The target is a bacterial PIN domain-containing protein: MSRVLLDTHLLLWWLKDDPRLPPSLVTELQTDQHDVLISQASLWEMAIKVNLGRLSVDLKVLEQRVPDEGFQWLPISNEHLLEVAQLEPIEGHRDPFDRLLVAQCRVEPLLLFTCDRALQAYGACVRLIT

The starting binder is a nanobody, numbered sequentially along its chain: QVQLQESGGGLVQAGGSLRLSCTTSGRTFRINVMSWFRQAPGEEREFVGAIFRNGGRTYYADSVKGRFTISRDNAKNTFYLQMNSLKTEDTAVYYCAAGFRASRYYIPGGMDYWGQGTQVTVSS

Here is the predicted structure of the unmutated complex.
Amino acid sequence: MSRVLLDTHLLLWWLKDDPRLPPSLVTELQTDQHDVLISQASLWEMAIKVNLGRLSVDLKVLEQRVPDEGFQWLPISNEHLLEVAQLEPIEGHRDPFDRLLVAQCRVEPLLLFTCDRALQAYGACVRLIT
Amino acid sequence: QVQLQESGGGLVQAGGSLRLSCTTSGRTFRINVMSWFRQAPGEEREFVGAIFRNGGRTYYADSVKGRFTISRDNAKNTFYLQMNSLKTEDTAVYYCAAGFRASRYYIPGGMDYWGQGTQVTVSS
């Protein structure tokens, strides 16, 4: 059993039954006993996108859907935030939410599941889901 | 593996009530939603309602809202469908189902385990 963090896109695809969700993720979470966490950073990112009209989601409903799926909320701590300052710069990657997710995974530790190939540059705490 | 067993079906007069039970066994896998579906002769399987494992939230199809209630008894590994104010159009085979992905609670293809079904017949 390992502790894993899903990135924001994987969460949204999971909840919407989006065909972009890799079937391999569903199989792995169904067959392997992972503790699956969702960061408050993802909720914050989604809140910004909803306010800007770039995401159509009822955030109050989503807040309850996370535990309904058997996932746990991961709060943001000062230790997580301080770790962001220690992350190496990665060419072409400046998304502050993704950087915070990586920082959380280094601190806890957790394994970050993502489809974003650019995040692999952050090292062993990142697992590309294909 | 998970096995699901429905019981409580039968013949009932319109306006009457009936309670269906679904007992689970072999609960070694992670199940996050329990759903009821029904299928009338010649029709496709239709969502009736669901209860989520965490928090016990329930969702219902519009056709049964206010008349049907889902509840559970964790000590007996059983969940229930209380059907009140029954109508002849509620006549169907009722199935309980269990799923890993709670987001797919209303989709038959989203369920991982199925019971064998129990007949409910509502006479006029």

Every structure here, and every gain, loss or tie in binding, is computed rather than measured.

One would expect the F100R mutant to bind the target far more weakly than the starting design. In the binder's CDR3, Phe100 rests against the target's Trp14, Leu29 and Gln30, and with arginine there, no reliable pose emerges. A charged side chain is probably a poor replacement for a ring on this largely nonpolar patch. The starting design remains the current lead.

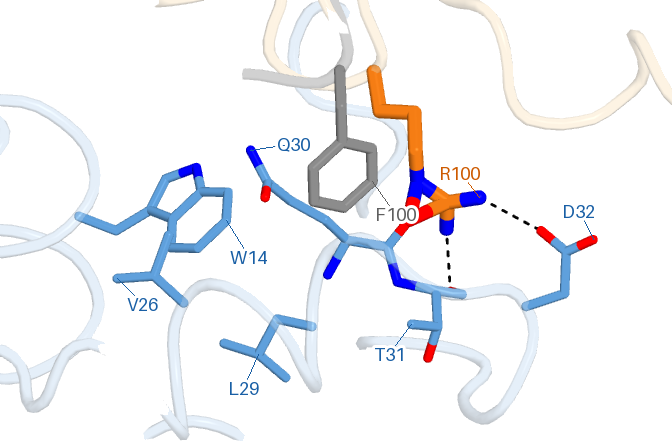
F100R, with the old side chain gray, the new one orange, and target residues including Trp14, Leu29 and Gln30 blue. Only one of the repeated predictions is pictured each time, with dashes for its possible hydrogen bonds; a bond that most other predictions lack is treated as absent in the text.

N32S/S103Y/D112N is predicted to be very unfavorable for binding. In the lead, binder Asn32 in CDR1 hydrogen-bonds to the backbone of target Glu69. In CDR3, Ser103 bonds to the target's Glu69 and Trp14, and Asp112 to its Gln30. The mutant has no dependable placement. Tyrosine may be too large for the serine's space, but we cannot separate the three substitutions.

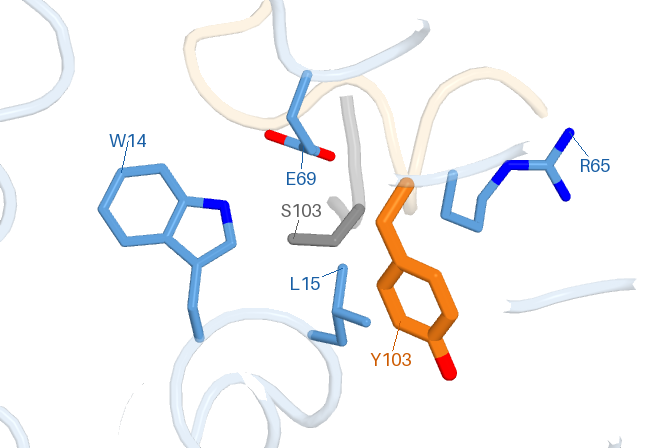
S103Y beside target Trp14, Leu15, Arg65 and Glu69.

Binding after N54H/F100R/R104L is computed to be about the same, so the lead stays. In CDR2, His54 loses the asparagine's hydrogen bond to target Pro67 but lies against Pro67 and Asp68. In CDR3, Arg100 touches only target Gln30, and Leu104 meets target Asp17 without the former salt bridge. Meanwhile, binder Phe29 reaches target Asp32, and binder Arg30 bonds to the backbone of target His34. Those gains may explain why F100R is tolerated in this company.

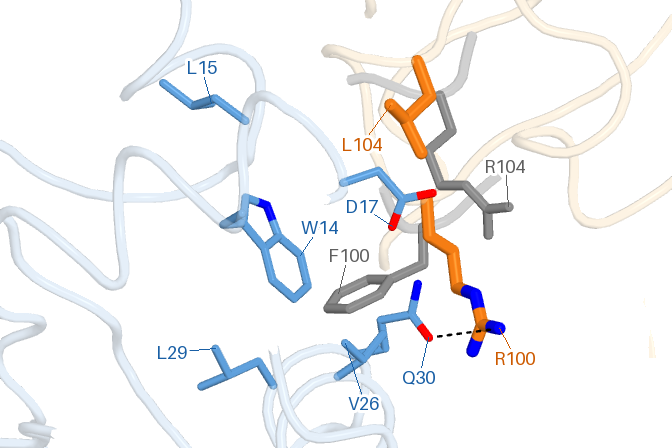
F100R and R104L with target Trp14, Asp17, Leu29 and Gln30.

Under R30L/F100L/R104Y, predicted affinity for the target goes down sharply, and no convincing complex forms. The binder gives up Phe100's ring against target Trp14, Arg104's charge beside target Asp17, and Arg30 in CDR1, which only grazes target His34. Any of these losses could matter.

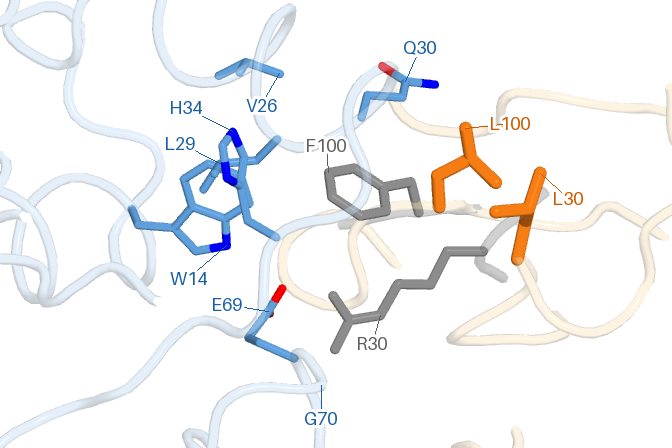
R30L and F100L, laid onto the lead's pose, near target Trp14, Leu29 and His34.

Let's talk about R30Y. It is predicted to hurt binding badly, leaving the nanobody without a well-defined position. Binder Arg30's faint touch on target His34 does not explain so large an effect. One possibility is that its positive charge helps at a distance, since this face of the target is acidic.

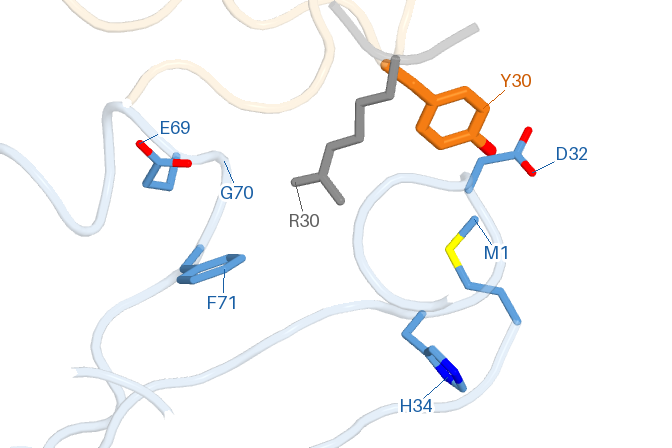
R30Y among target Met1, Asp32, His34 and Glu69.

One would expect the R30L/F52H/R101Y mutant to bind much more weakly than the current lead. Besides losing Arg30, it replaces CDR2's Phe52, which leans on target Asp68, and CDR3's Arg101, which contacts target Trp14 and Val26 and forms a salt bridge with Asp17. No trustworthy pose results. Removing two positive charges is a plausible cause, though no single substitution can be blamed.

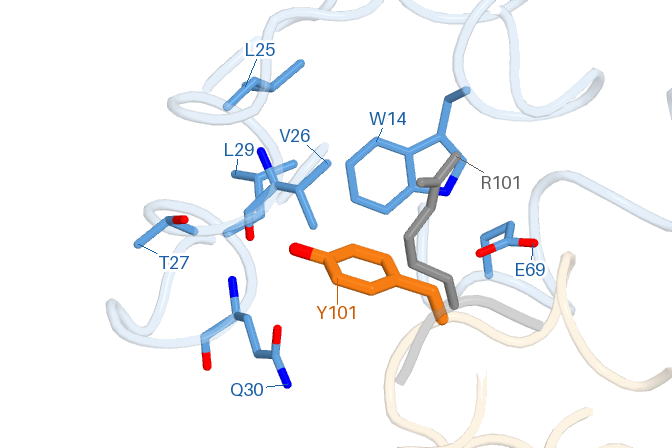
R101Y, laid onto the lead's pose, with target Trp14, Val26 and Glu69.

F29S/F52Y/I107H is predicted to be highly favorable for binding, and this mutant becomes the current lead. Locally, little happens. Binder position 29 in CDR1 has no lasting contact before or after, Tyr52 lies on target Asp68 as phenylalanine did, and His107 in CDR3 loses the isoleucine's marginal touch on target Asp17.

The whole pose shifts, however. Binder Arg30 gains a salt bridge with target Asp32, while binder Asn32 and Asn54 give up their bonds to the target backbone and engage Asp68, by packing and hydrogen bonding respectively. Binder Arg57 leaves target Gln64. A better fit to the acidic side chains may account for the gain, but we cannot say which substitution brings it about.

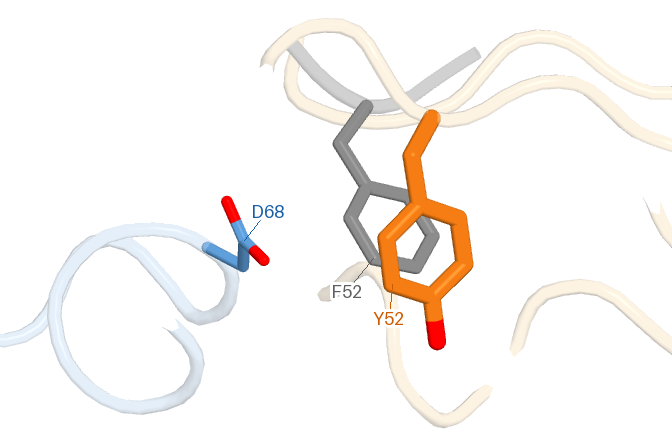
F52Y next to target Asp68.

Modelled binding after N54S is about the same as the new lead's. Binder Asn54 hydrogen-bonds to target Asp68, whereas the shorter serine bonds to target Gln64. One polar contact apparently stands in for the other, and the lead keeps its asparagine.

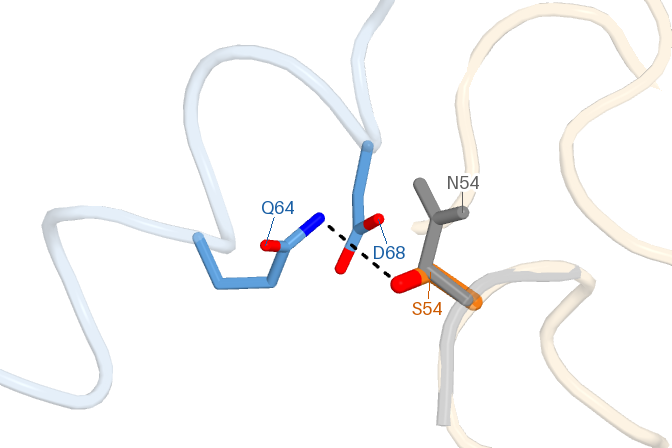
N54S with target Gln64 and Asp68.

Under R101N/R104A/G109S, computed affinity falls steeply. In the shifted pose, binder Arg101 lies against target Trp14, Glu69 and Phe71 and hydrogen-bonds to the backbones of Leu29, Thr31 and Glu69. Binder Arg104 holds target Trp14 and pairs with Asp17, while Gly109, also in CDR3, just brushes target Gln30. The mutant finds no clear binding mode, probably because asparagine and alanine lack the arginines' reach and charge.

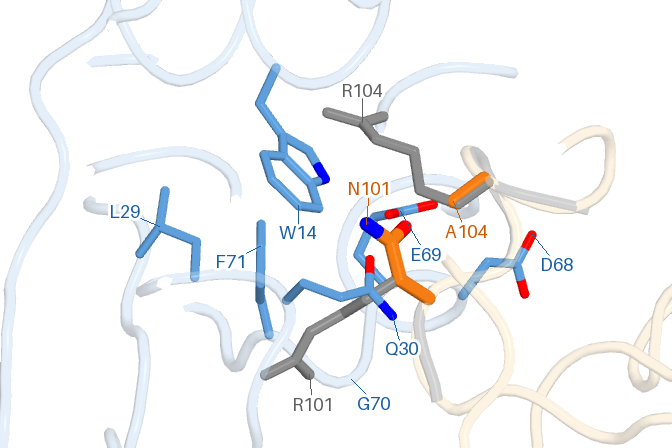
R101N and R104A, laid onto the lead's pose, near target Trp14, Leu29, Glu69 and Phe71.

Let's talk about R30I. It is expected to hurt binding severely. Isoleucine cannot make binder Arg30's salt bridge with target Asp32, and the docking becomes uncertain. Together with R30Y, this suggests that the position needs charge more than hydrophobic bulk.

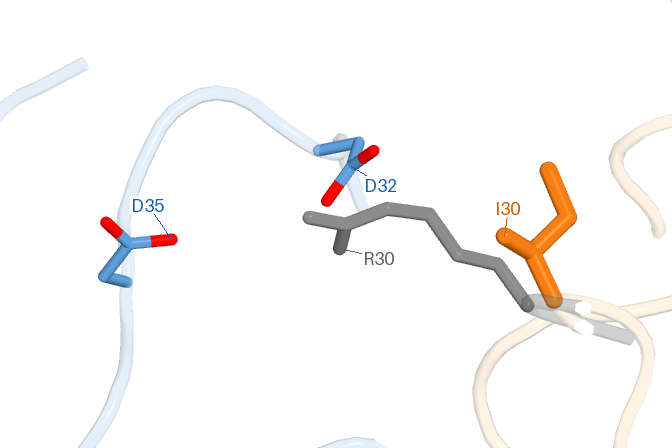
R30I, laid onto the lead's pose, beside target Asp32 and Asp35.

One would expect the R101Y/Y106K/G110H mutant to bind far more weakly than the current lead. Binder Tyr101 still lies against target Trp14 and Phe71, but of the arginine's backbone bonds it keeps only the one to Leu29. Further along CDR3, Lys106 drops the tyrosine's bond to target Asp17, and His110 trades a backbone bond to target Gln30 for packing against Val26 and Gln30.

Binder Ser103 gains a bond to target Trp14, but the links from binder Arg30 to target Asp32 and from binder Ala102 to target Asp68 disappear. The new contacts seem a poor exchange for that polar network.

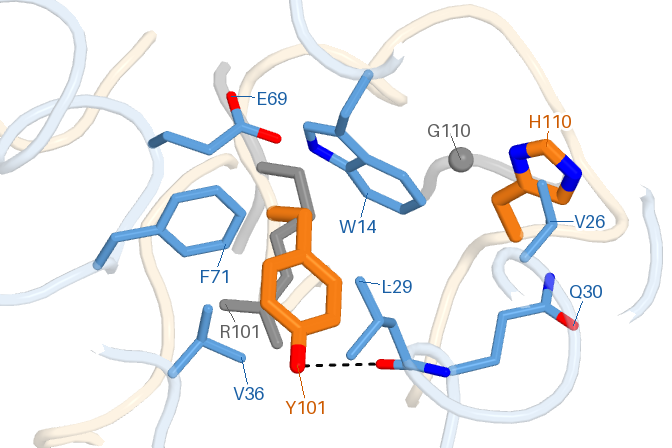
R101Y and G110H with target Trp14, Val26, Leu29, Gln30 and Phe71.

R57Y is predicted to be unfavorable for binding. Arg57, in the binder's CDR2, forms a salt bridge with target Asp68, while tyrosine finds no consistent partner. The lost charge pair is the likely cost.

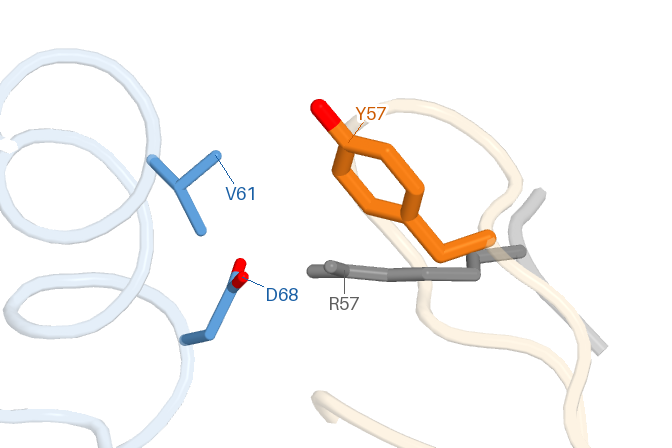
R57Y near target Val61 and Asp68.

Binding after S103K is computed to be much weaker. Binder Ser103 hydrogen-bonds to target Glu69 through both its backbone and its hydroxyl, and with lysine there is no credible pose. A positive charge might look attractive beside a glutamate, but a long side chain presumably cannot reproduce the short hydroxyl's geometry.

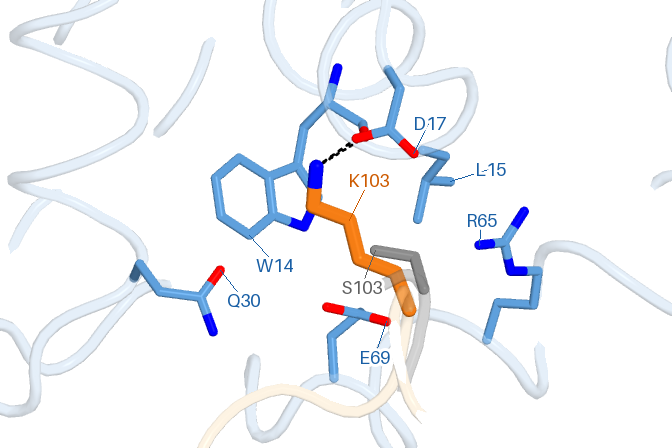
S103K among target Trp14, Asp17, Arg65 and Glu69.

Under R30Y/R101M/R104K, predicted affinity drops a long way, and the binder cannot be placed with any certainty. Tyrosine removes the charge facing target Asp32, and methionine's side chain cannot donate Arg101's hydrogen bonds to the target backbone. Lysine retains a charge that could pair with target Asp17, so this combination does not tell us whether it would serve alone at 104.

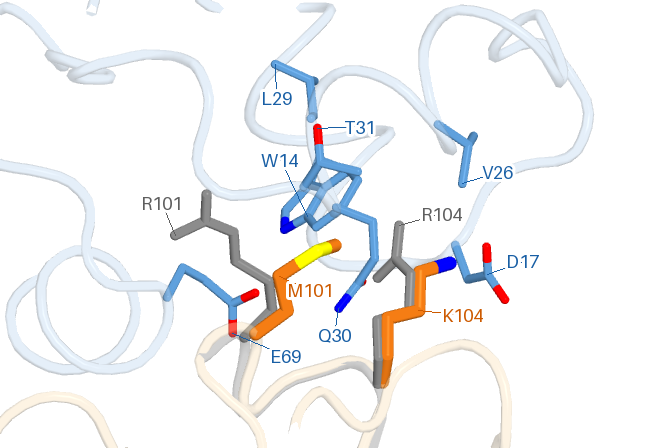
R101M and R104K, laid onto the lead's pose, with target Trp14, Asp17, Thr31 and Glu69.

Let's talk about D112N. It is predicted to help binding, and it is carried into the current lead. Binder Asp112 hardly reaches target Gln30, whereas Asn112 hydrogen-bonds to that residue's backbone, and binder Phe100 gains contact with target Thr31. An amide can donate a bond that a carboxylate cannot, and shedding a negative charge may also suit this acidic surface. The same substitution was part of N32S/S103Y/D112N, so a poor combination can contain a change that is useful in another setting.

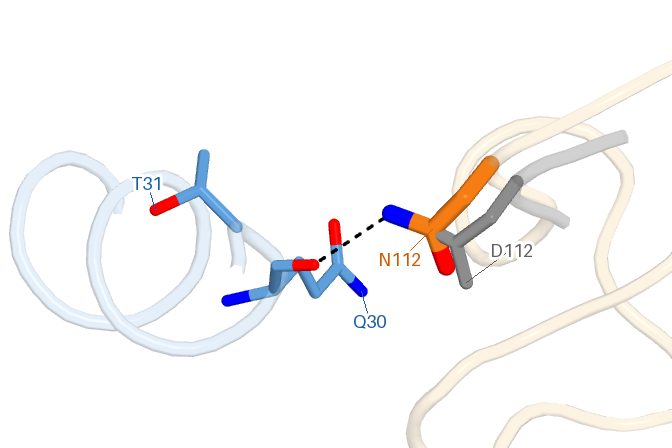
D112N beside target Gln30 and Thr31.

One would expect the S103R mutant to bind more weakly than this updated lead. Binder Arg103 keeps the backbone bond to target Glu69, lies against Trp14 and adds a salt bridge with Asp17, and a few contacts with target Gln30 and Gln64 appear elsewhere. But the hydroxyl bond is gone, binder Ala102 loses its backbone bond to target Asp68, and binder Arg104 lets go of target Trp14. The larger residue seems to gain its contacts at its neighbors' expense.

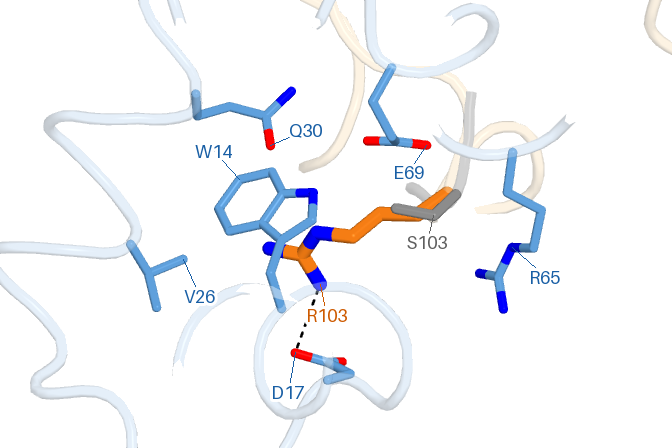
S103R with target Trp14, Asp17 and Glu69.

N112Y is computed to be strongly unfavorable for binding. The binder loses Asn112's bond to the backbone of target Gln30, and tyrosine makes no stable contact in return. Binder Arg104 and Gly109 pick up contacts with Gln30, apparently without making up the difference. A small, neutral amide seems to suit this position better than either an acid or a large ring.

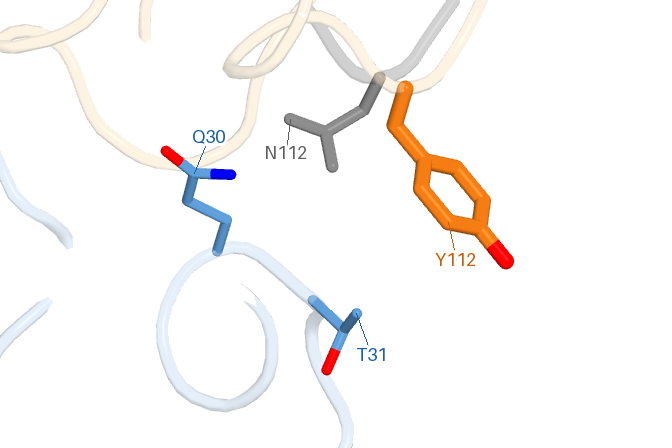
N112Y next to target Gln30 and Thr31.

The best design overall is F29S/F52Y/I107H/D112N, with a confidently modelled interface and much stronger predicted binding than the start: QVQLQESGGGLVQAGGSLRLSCTTSGRTSRINVMSWFRQAPGEEREFVGAIYRNGGRTYYADSVKGRFTISRDNAKNTFYLQMNSLKTEDTAVYYCAAGFRASRYYHPGGMNYWGQGTQVTVSS

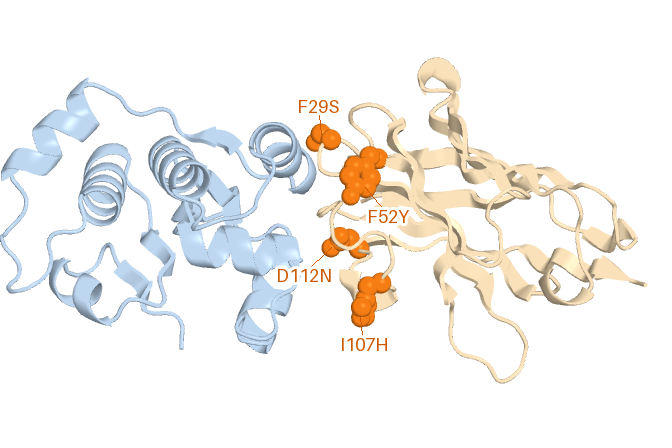
The final complex, with the target pale blue, the binder pale orange, and the side chains that differ from the start as orange spheres.

So what does this target want from a binder? The predictions favor positive charges and hydrogen-bond donors placed precisely against its acidic side chains and exposed backbone. CDR3 carries the core. Arg101 lies against target Trp14 and Phe71 while bonding to the target backbone, and the small Ala102 and Ser103 hold target Asp68 and Glu69. Arg104 and Tyr106 engage target Asp17, Phe100 rests on target Thr31 and Asp32, and a neutral amide at 112 reaches the backbone of target Gln30.

In CDR1, the predictions favor arginine at 30, which in the final model touches target Met1 and Asp32 and pairs with Asp35. Binder Asn32, Tyr52 and Asn54 gather around target Asp68, with serine an acceptable alternative at 54. Arginine is preferred to tyrosine at binder position 57, although it is not among the final model's contacts.

What the predictions disfavor is a hydrophobic or aromatic residue at binder position 30, a long side chain at 103, and tyrosine at 112. Every combination that replaces Arg101 also fares badly. Even on this acidic surface, extra positive charge is not favored when it displaces a small, well-placed hydrogen-bonding residue.